# Editing an antibody Fv against a Bacillaceae phospholipase

The target is a phospholipase from Bacillaceae, or possibly one domain of it: MPRKRKDRRIRRPGFCVFPGYRYCGPGCSGPGEPINAVDAACRAHDECYRIKKDYCACDRAFLKRLKKLQTPETQEGRHAHTLYQYMKVQKTFTCF

The starting Fv, numbered sequentially along each chain: VH: DVQLVESGGGLVQPGGSRKLSCAASGFTPGLYFDHWVRQAPEKGLEWVAYIMDFTGRAYYADTVKGRFTISRDNPKNTLFLQMTSLRSEDTAMYYCARQGFDPETYYLTNYVWGAGTTVTVSS VL: DIQLTQSPASLAVSLGQRVTISCRASESLFDDGEYNLQWYQQKPGQPPKLLIYAASKLASGVPARFSGSGSGTDFSLNIHPVEEDDIAMYFCQQGLKRPLTFGGGTKLEIK

The predicted pose of the binder on its target:
Amino acid sequence: MPRKRKDRRIRRPGFCVFPGYRYCGPGCSGPGEPINAVDAACRAHDECYRIKKDYCACDRAFLKRLKKLQTPETQEGRHAHTLYQYMKVQKTFTCF
Amino acid sequence: DVQLVESGGGLVQPGGSRKLSCAASGFTPGLYFDHWVRQAPEKGLEWVAYIMDFTGRAYYADTVKGRFTISRDNPKNTLFLQMTSLRSEDTAMYYCARQGFDPETYYLTNYVWGAGTTVTVSS
Amino acid sequence: DIQLTQSPASLAVSLGQRVTISCRASESLFDDGEYNLQWYQQKPGQPPKLLIYAASKLASGVPARFSGSGSGTDFSLNIHPVEEDDIAMYFCQQGLKRPLTFGGGTKLEIK
């Protein structure tokens, strides 16, 4: 798409925290379908922040989904754990 | 090697303003929590402000709310603290601190602190 | 706000002895199987250095003569054997609720 190269470049590239993910990270907002359940949880959390004004509730819901997805046995499960630990710290600030 | 370097401190009159910078280097891409923490002479540590990686939302201690603004320039990997309406009780060493996930230790902690920059509020 | 009360405020011990520093929180620091309590060492003219996180876990590069224990609201930092390099201030810190808070500190000196 050469005619839109300048417009596409004026937006800062999203930072996705894991390779191949589409929704986990600052400015990491697609496009496309989530690649796995953790990525789907990230997308749901992004949408919750966009729609709801209760960031605490959004963070708690995300933590519940991530908790169920944690496992040391798969890369996805280890990614879930990393995000879970990060979001526990974030909950300190949004909920308390 | 990871490093945080604060700058912008100095002497300022009450009611004045000052902007502190914290330059981060050597960090891998990842999720981080960035904080300002201060320590008044011969006193303990006081958390000042926090900025959230995902949303850019900021949180402040009640003692500075409405007067201080934390911000981050991600391309420059630099954290800022804009201070206004400074009071004598704001006199302190100001540290930036970065809390990040470490895959080797499995936890987020305040692992890295800068050496600090001093703000002195005096007539 | 969660208050952290450290004791003692200062102490002096002989090299090789055991030191125990106490930190008491105004409410439980428990969250999801862990206690959100850190210990820091601060030498004069230096920033704080993390020693212990999650009440009992040793930070990377910290000698095993440092240890942490406790639960609920009562926590301890233990140093054994005490070495000359341990002359410093020691602070506990909670990260469970904002504002993040620190204990008042304990000054350790060697006799």
């Amino acid at each position: 798409m050469p005619r839109k190269r300048k417009d596409r470049r004026i937006r800062r590239p999203g930072f996705c925290v894991f390779p191949g993910y589409r929704y986990c990270g600052p400015g990491c907002s697609g496009p496309g379908e989530p690649i796995n359940a953790v990525d789907a949880a990230c997308r749901a959390h992004d949408e919750c922040y966009r729609i709801k004004k209760d960031y605490c509730a959004c963070d708690r819901a995300f933590l519940k989904r991530l908790k169920k997805l944690q496992t040391p046995e798969t890369q996805e499960g280890r990614h879930a754990h990393t995000l879970y630990q990060y979001m526990k710290v974030q909950k300190t600030f949004t909920c308390f | 090697d990871v490093q945080l370097v604060e700058s912008g401190g100095g002497l300022v009159q009450p009611g004045g303003s000052r902007k502190l910078s914290c330059a981060a280097s050597g960090f891998t891409p990842g999720l981080y929590f960035d904080h300002w923490v201060r320590q008044a002479p011969e006193k303990g540590l006081e958390w000042v402000a926090y900025i959230m990686d995902f949303t850019g939302r900021a949180y402040y201690a009640d003692t500075v709310k409405g007067r201080f603004t934390i911000s981050r320039d991600n391309p420059k990997n630099t954290l800022f603290l804009q201070m206004t309406s400074l009071r004598s009780e704001d006199t302190a060493m100001y540290y930036c601190a970065r809390q990040g996930f470490d895959p080797e230790t499995y936890y987020l902690t305040n692992y890295v602190w800068g050496a600090g920059t001093t703000v002195t509020v005096s007539s | 706000d969660i208050q952290l009360t450290q004791s003692p405020a200062s102490l002096a011990v002989s090299l090789g002895q055991r030191v125990t520093i106490s930190c008491r929180a105004s409410e439980s620091l428990f969250d999801d199987g862990e206690y959100n309590l850190q210990w820091y060492q601060q030498k004069p003219g230096q920033p704080p250095k993390l020693l212990i996180y999650a009440a009992s876990k040793l930070a990377s590069g910290v000698p095993a003569r440092f240890s942490g224990s406790g639960s609920g609201t009562d926590f301890s930092l233990n140093i054994h054997p005490v070495e000359e390099d341990d002359i410093a201030m020691y602070f506990c810190q909670q990260g469970l609720k904002r504002p993040l808070t620190f204990g008042g500190g304990t000054k350790l000196e060697i006799k």

All structures and outcomes here are computed predictions that no measurement has verified.

## 1. Heavy Y59F / light D31E

Heavy Tyr59 rests against target Phe93 and Thr94, and light Asp31 forms a salt bridge with target Lys91. The edits are predicted to be tolerated, without gain, so the starting design remains the baseline. Both new residues keep those contacts, probably because the aromatic ring and the negative charge are preserved.

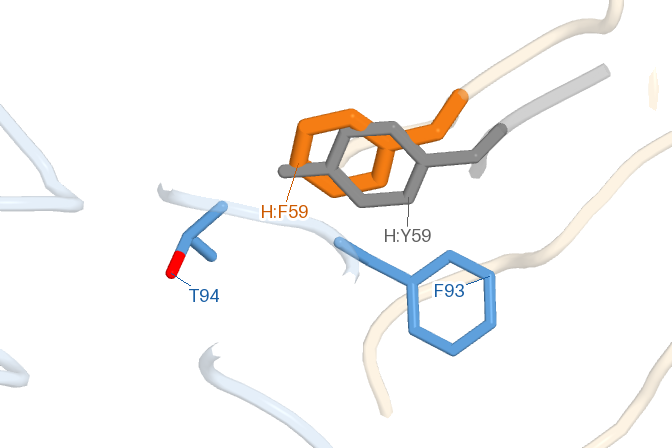
Heavy Y59F, with the old side chain in gray, the new one in orange, and target Phe93 and Thr94 in blue. Each close-up shows one of several predicted models, with close polar atoms joined by dashes; the description keeps to bonds found in a majority of the models.

## 2. Heavy D53Q/Y106H

Heavy Asp53 hydrogen-bonds through its backbone to target Tyr86, while heavy Tyr106 lies against target His81. This variant is predicted to bind more tightly and becomes the baseline. Heavy His106 keeps the packing and adds a backbone hydrogen bond to target His81, whereas heavy Gln53 only grazes target Pro26 and Tyr86. The new bond may help, as may removing a charge beside nonpolar groups, but neither edit is tested alone.

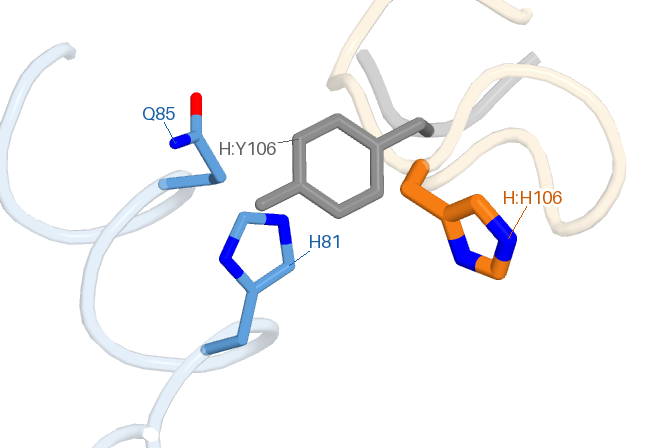
Heavy Y106H beside target His81 and Gln85.

## 3. Heavy F33W

Heavy Phe33, in CDR-H1, lies along a target helix at Tyr86, Val89 and Gln90. With tryptophan there, the Fv is predicted to bind more weakly, and the edit is dropped. The indole still meets target Tyr86 and Val89 but loses Gln90, suggesting that the larger ring fits the helix less well.

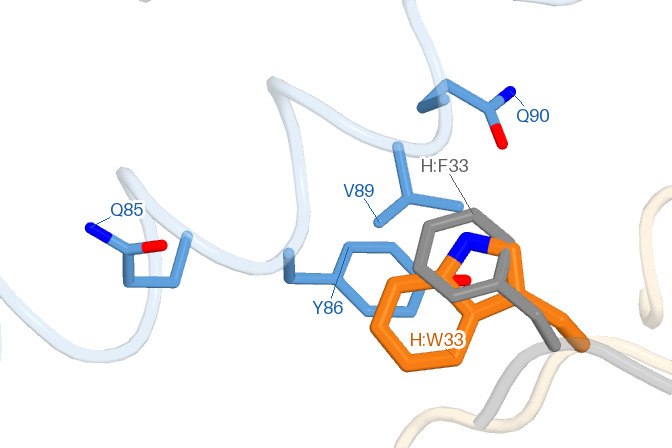
Heavy F33W with target Gln85, Tyr86, Val89 and Gln90.

## 4. Heavy L31F / light K97V

Heavy Leu31 touches target Val17 and Tyr86, and light Lys97 touches target Phe96. The pair is predicted to be damaging, so the baseline stands. Both positions keep their partners, and heavy Phe31 also reaches target Leu83, but heavy Tyr32 loses its backbone hydrogen bond to target Tyr86. The bulkier ring may disturb CDR-H1, although the light-chain edit could also contribute.

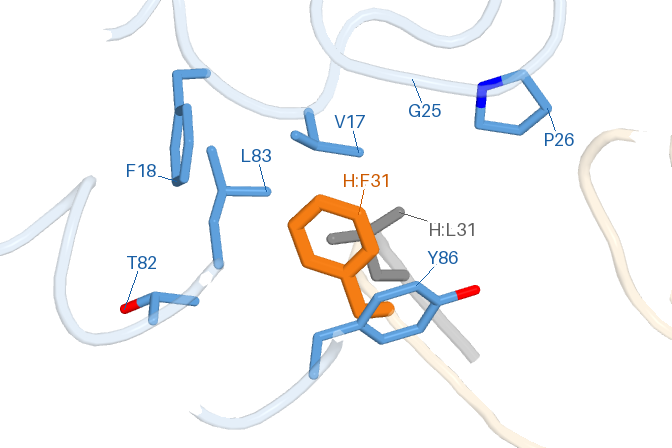
Heavy L31F among target residues including Val17, Leu83 and Tyr86.

## 5. Light D31L

Light Asp31, in CDR-L1, pairs with the charge of target Lys91. Leucine leaves predicted binding about the same and is not adopted. It only brushes target Lys91 and Thr92, while light Asp32 picks up the bridge to Lys91 and gives up target Lys67 and Tyr84. The neighbouring acid seems able to compensate.

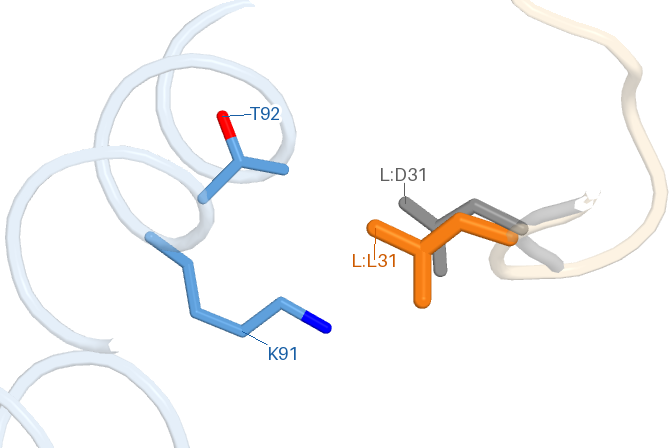
Light D31L near target Lys91 and Thr92.

## 6. Heavy T55D/Y59L

In CDR-H2, heavy Thr55 contacts target Tyr49, and heavy Tyr59 contacts target Phe93. The variant is predicted to bind worse and is set aside. Heavy Asp55 finds no stable partner, and although heavy Leu59 still touches target Phe93, heavy Trp47 no longer does. A carboxylate may suit this aromatic surface poorly, or leucine may replace a ring imperfectly; the two effects cannot be separated.

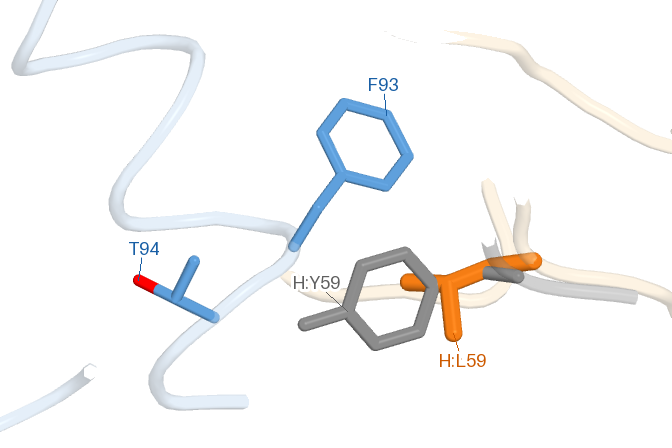
Heavy Y59L beside target Phe93 and Thr94.

## 7. Heavy Y59F / light D31K

Heavy Tyr59 sits against target Phe93, and light Asp31 bridges to target Lys91. Predicted binding weakens, and neither edit is kept. Heavy Phe59 contacts target Phe93 and Thr94, while light Lys31 brings a positive charge close to target Lys91. Since heavy Y59F is part of the tolerated first variant, repulsion between the lysines is the likelier cause.

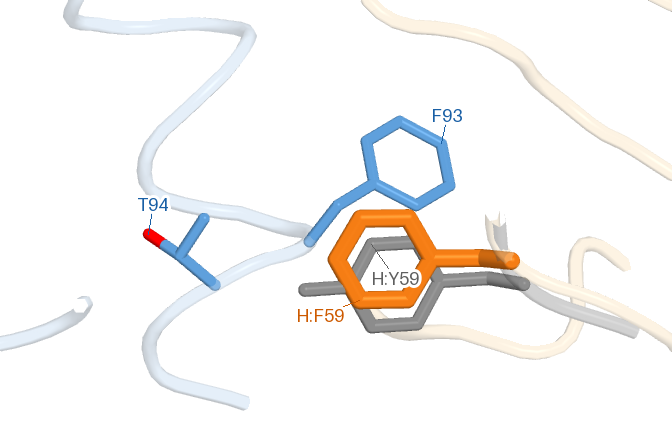
Heavy Y59F with target Phe93 and Thr94.

## 8. Light R98L

Light Arg98, in CDR-L3, lies against target Phe93 and Phe96 and hydrogen-bonds to the backbone of Phe93. The edit is predicted to be advantageous and joins the baseline.

Light Leu98 retains only the packing against target Phe93, but the Fv settles differently. Heavy Phe33 now reaches target Phe93, and heavy Tyr50 hydrogen-bonds to target Gln90, while other contacts lapse, including heavy Pro29 with target Phe15. Leucine probably costs less than a charged arginine to bury beside aromatic rings, and the repositioning may add to the gain.

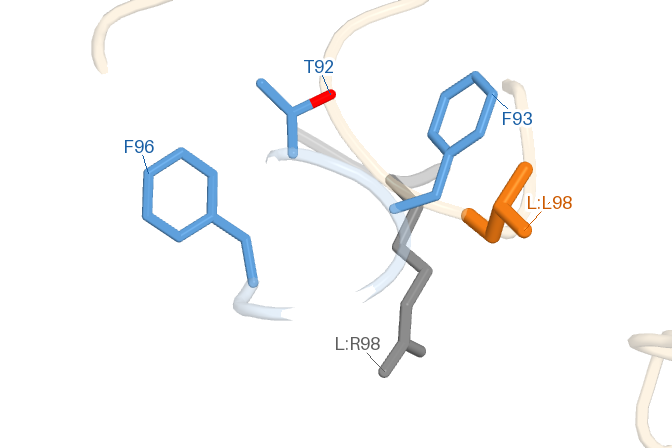
Light R98L with target Thr92, Phe93 and Phe96.

## 9. Heavy L31F

Heavy Leu31, next to target Val17 and Tyr86, is now changed alone. The Fv is predicted to bind more weakly, so leucine stays. Phenylalanine keeps both partners and adds target Phe18 and Thr82, so the contacts do not explain the loss. Touching more residues need not mean fitting better.

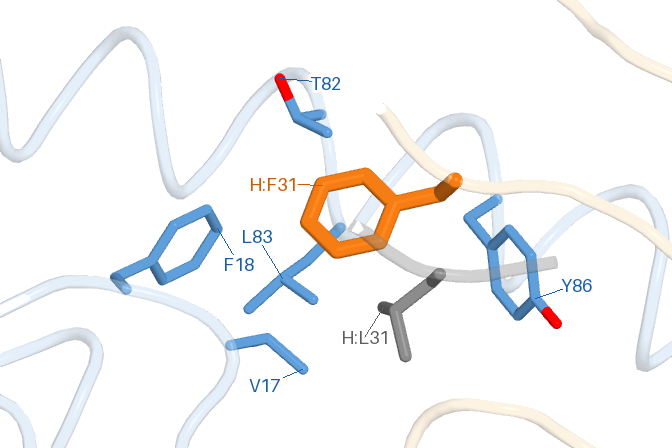
Heavy L31F with target Val17, Phe18, Thr82, Leu83 and Tyr86.

## 10. Heavy L31F/F33W

Heavy Leu31 meets target Val17 and Tyr86, and heavy Phe33 spans target Tyr86, Val89, Gln90 and Phe93. The combination is predicted to be severely damaging and is discarded. Heavy Phe31 spreads onto target Phe18, Thr82 and Leu83, while heavy Trp33 loses target Gln90 and Phe93. Each edit is unfavorable alone, and together they may crowd target Tyr86.

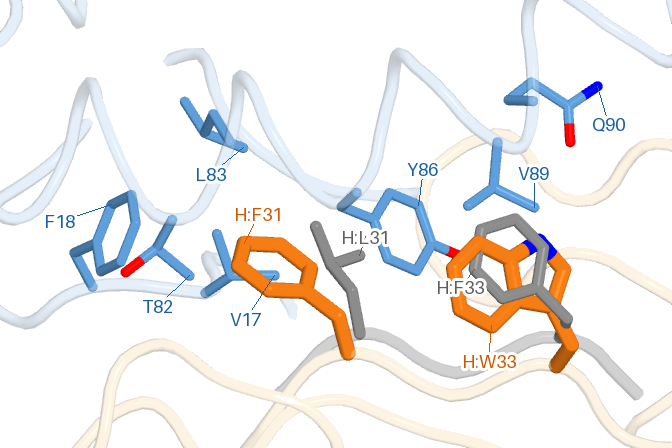
Heavy L31F/F33W among target residues including Val17, Tyr86, Val89 and Gln90.

## 11. Heavy Y50K / light K97R

Heavy Tyr50 lies against target Gln90 and Phe93, hydrogen-bonding to the former, and light Lys97 touches target Phe96. This variant is predicted to bind far worse, leaving the baseline unchanged. Light Arg97 keeps its partner, but heavy Lys50 holds only target Phe93, and the hydrogen bond from heavy Tyr59 to target Gln90 also disappears. Replacing a ring with a charge in this aromatic cluster is a plausible cause, though it is not isolated.

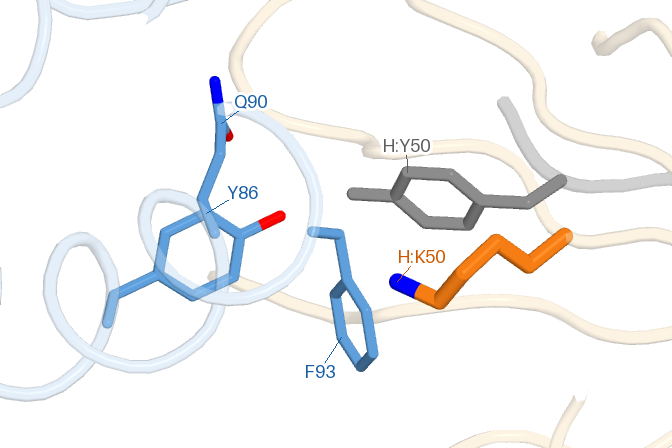
Heavy Y50K with target Tyr86, Gln90 and Phe93.

## 12. Light D32L/L98F

Light Asp32 forms a salt bridge with target Lys88, and light Leu98 rests on target Phe93. Much weaker binding is predicted, and both edits are dropped. Light Leu32 trades the bridge for packing against target Lys91, while light Phe98 touches target Phe93 and Phe96. Lost charge near the target's lysines, extra bulk in CDR-L3, or both could be responsible.

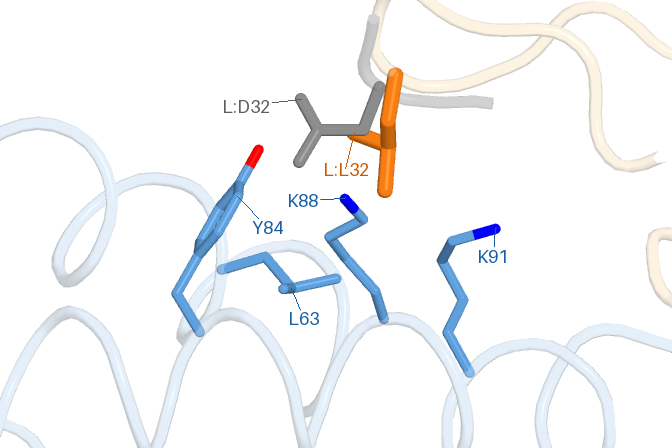
Light D32L with target Leu63, Tyr84, Lys88 and Lys91, the old binder overlaid on the new pose.

## 13. Heavy F33W

This edit returns alone, now that heavy Phe33 touches target Phe93 as well as Tyr86, Val89 and Gln90. It is predicted to be strongly damaging, and phenylalanine remains. Tryptophan hydrogen-bonds to target Gln90 but loses Phe93, and heavy Tyr59 loses its own bond to that glutamine. The new bond apparently cannot offset a poorer fit.

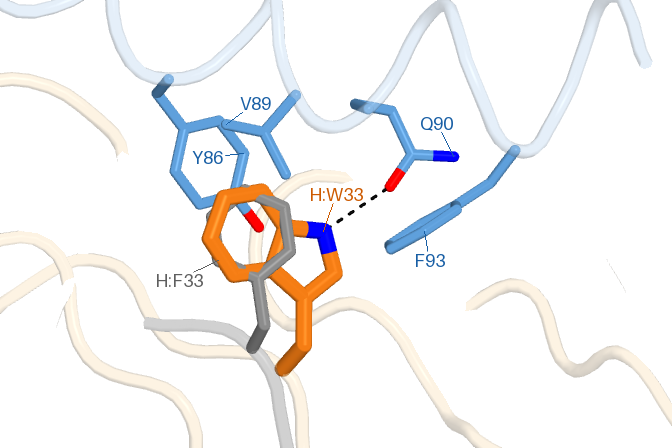
Heavy F33W against target Tyr86, Val89, Gln90 and Phe93.

## 14. Heavy L31I

Heavy Leu31, in contact with target Val17 and Tyr86, is exchanged for its isomer. The variant is predicted to bind far more weakly and is not kept. Isoleucine adds target Pro26, but the Fv shifts, and heavy Tyr50 loses its hydrogen bond to target Gln90, from which heavy Met52 also separates. Size is unchanged, so branching closer to the backbone is the likely problem.

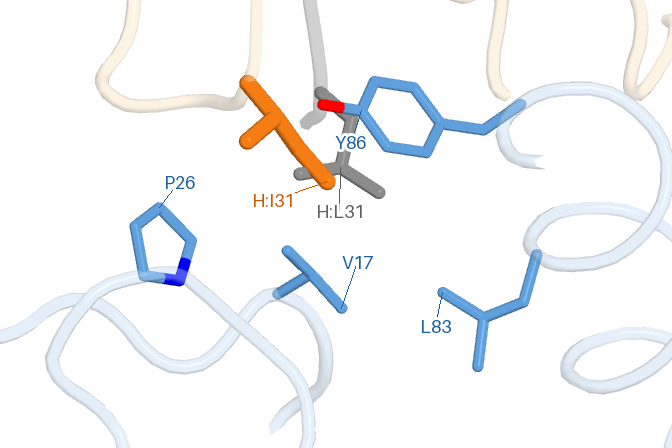
Heavy L31I with target Val17, Pro26, Leu83 and Tyr86.

## 15. Heavy F33Y / light D31G

Heavy Phe33 covers target Tyr86, Val89, Gln90 and Phe93, and light Asp31 pairs with target Lys91. The edits are predicted to be roughly neutral, and the baseline holds. Heavy Tyr33 preserves the packing and adds hydrogen bonds to the target backbone at Tyr86 and Gln90. Light Gly31 makes no lasting contact, and light Asp32 loses its bridge to target Lys88. Gains and losses may cancel, or both may be small.

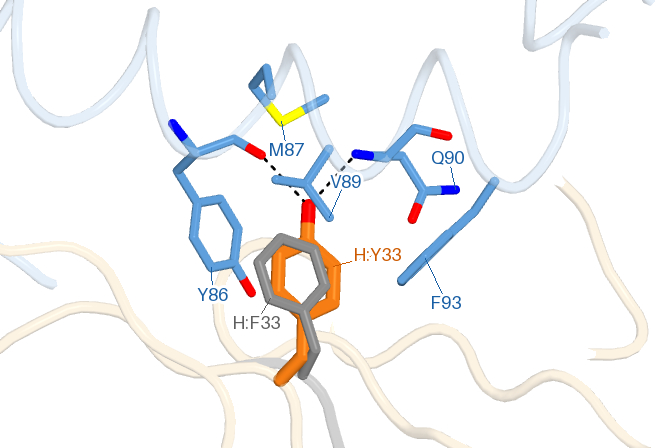
Heavy F33Y with target Tyr86, Met87, Val89, Gln90 and Phe93.

## 16. Heavy F54T

Heavy Phe54, in CDR-H2, reaches target Cys24, Gly25, Cys42, His45, Phe62, Leu83 and Tyr86. With threonine there, the Fv is predicted to bind better, making this the new baseline.

Heavy Thr54 touches only target Pro26. The Fv repositions, bringing heavy Met52 onto target Tyr55 and Thr94 and heavy Gln53 onto target Pro26, while heavy Tyr50 and Tyr59 give up their hydrogen bonds to target Gln90. Despite its extensive contacts, the large ring may keep the rest of the loop from seating well.

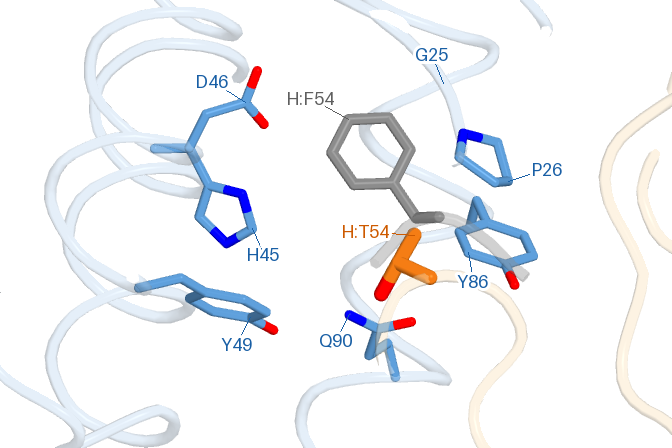
Heavy F54T among target residues including Gly25, Pro26, His45 and Tyr86.

## 17. Heavy L31F/F33W

Heavy Leu31 now contacts target Val17, Pro26 and Tyr86, and heavy Phe33 still spans target Tyr86, Val89, Gln90 and Phe93. The variant is predicted to bind much worse and is discarded. The larger rings keep most of this packing, and heavy Trp33 hydrogen-bonds to target Gln90. However, heavy Tyr32 and Gln53 lose their hydrogen bonds to target Tyr86, again suggesting crowding.

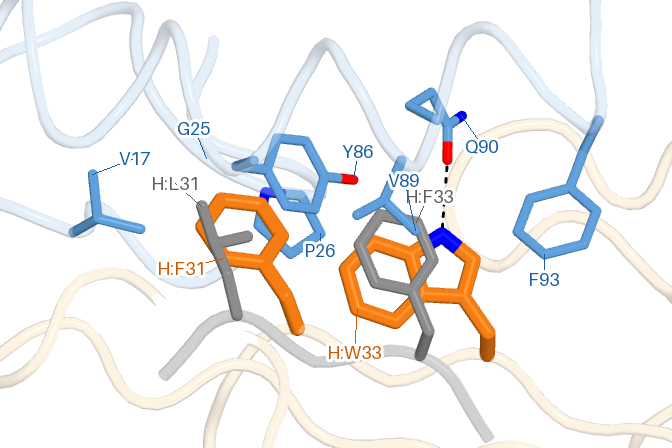
Heavy L31F/F33W among target residues including Val17, Pro26, Tyr86, Gln90 and Phe93.

## 18. Heavy L31F/R57Q

Heavy Leu31 sits against target Val17, Pro26 and Tyr86, and heavy Arg57 against target Tyr55. These edits are predicted to be very damaging, and neither is adopted. Heavy Gln57 keeps its partner, and heavy Phe31 adds target Gly25 and Leu83, but the hydrogen bonds from heavy Tyr32 and Gln53 to target Tyr86 disappear. Variant 9 makes heavy L31F the main suspect, without clearing heavy R57Q.

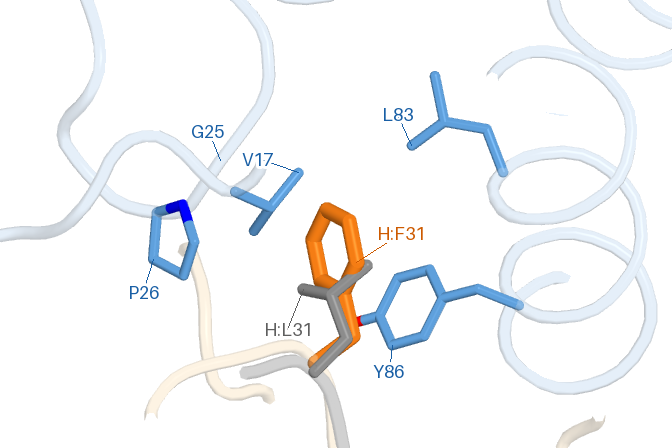
Heavy L31F with target Val17, Gly25, Pro26, Leu83 and Tyr86.

## What the predictions favor

The best design is variant 16, which carries heavy D53Q/F54T/Y106H and light R98L and is predicted to bind far more tightly than the start.

Its sequence: VH: DVQLVESGGGLVQPGGSRKLSCAASGFTPGLYFDHWVRQAPEKGLEWVAYIMQTTGRAYYADTVKGRFTISRDNPKNTLFLQMTSLRSEDTAMYYCARQGFDPETHYLTNYVWGAGTTVTVSS VL: DIQLTQSPASLAVSLGQRVTISCRASESLFDDGEYNLQWYQQKPGQPPKLLIYAASKLASGVPARFSGSGSGTDFSLNIHPVEEDDIAMYFCQQGLKLPLTFGGGTKLEIK

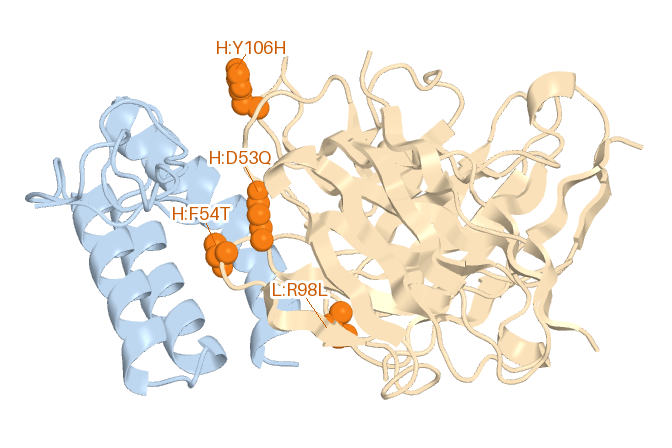
The final complex, with the target in pale blue, the binder in pale orange and the side chains that differ from the start as orange spheres.

The predictions favor closely fitted, largely hydrophobic packing along the target helix bearing Tyr86, Val89, Gln90 and Phe93. Leucine is preferred at heavy 31 and a single aromatic ring at heavy 33. Target Phe93 is also surrounded by heavy His35, Tyr50 and Tyr59 and by light 98, where leucine does better than arginine. Heavy Phe101, Tyr107 and Leu108 extend the coverage toward target His81.

In CDR-H2, threonine is favored over phenylalanine at heavy 54, with heavy Gln53 bonding to target Tyr86 and heavy Met52 and Thr55 covering target Tyr49 and Tyr55. An acidic CDR-L1, with light Asp31, Asp32 and Glu34, complements target Lys67, Lys88 and Lys91, although the acid at light 31 appears dispensable.

The clearest things to avoid are phenylalanine or isoleucine at heavy 31 and tryptophan at heavy 33. Paired edits also argue, less firmly, against lysine at light 31 or heavy 50, and against heavy T55D/Y59L and light D32L/L98F. On this target, predicted binding seems to depend more on how a side chain fits than on how many residues it touches.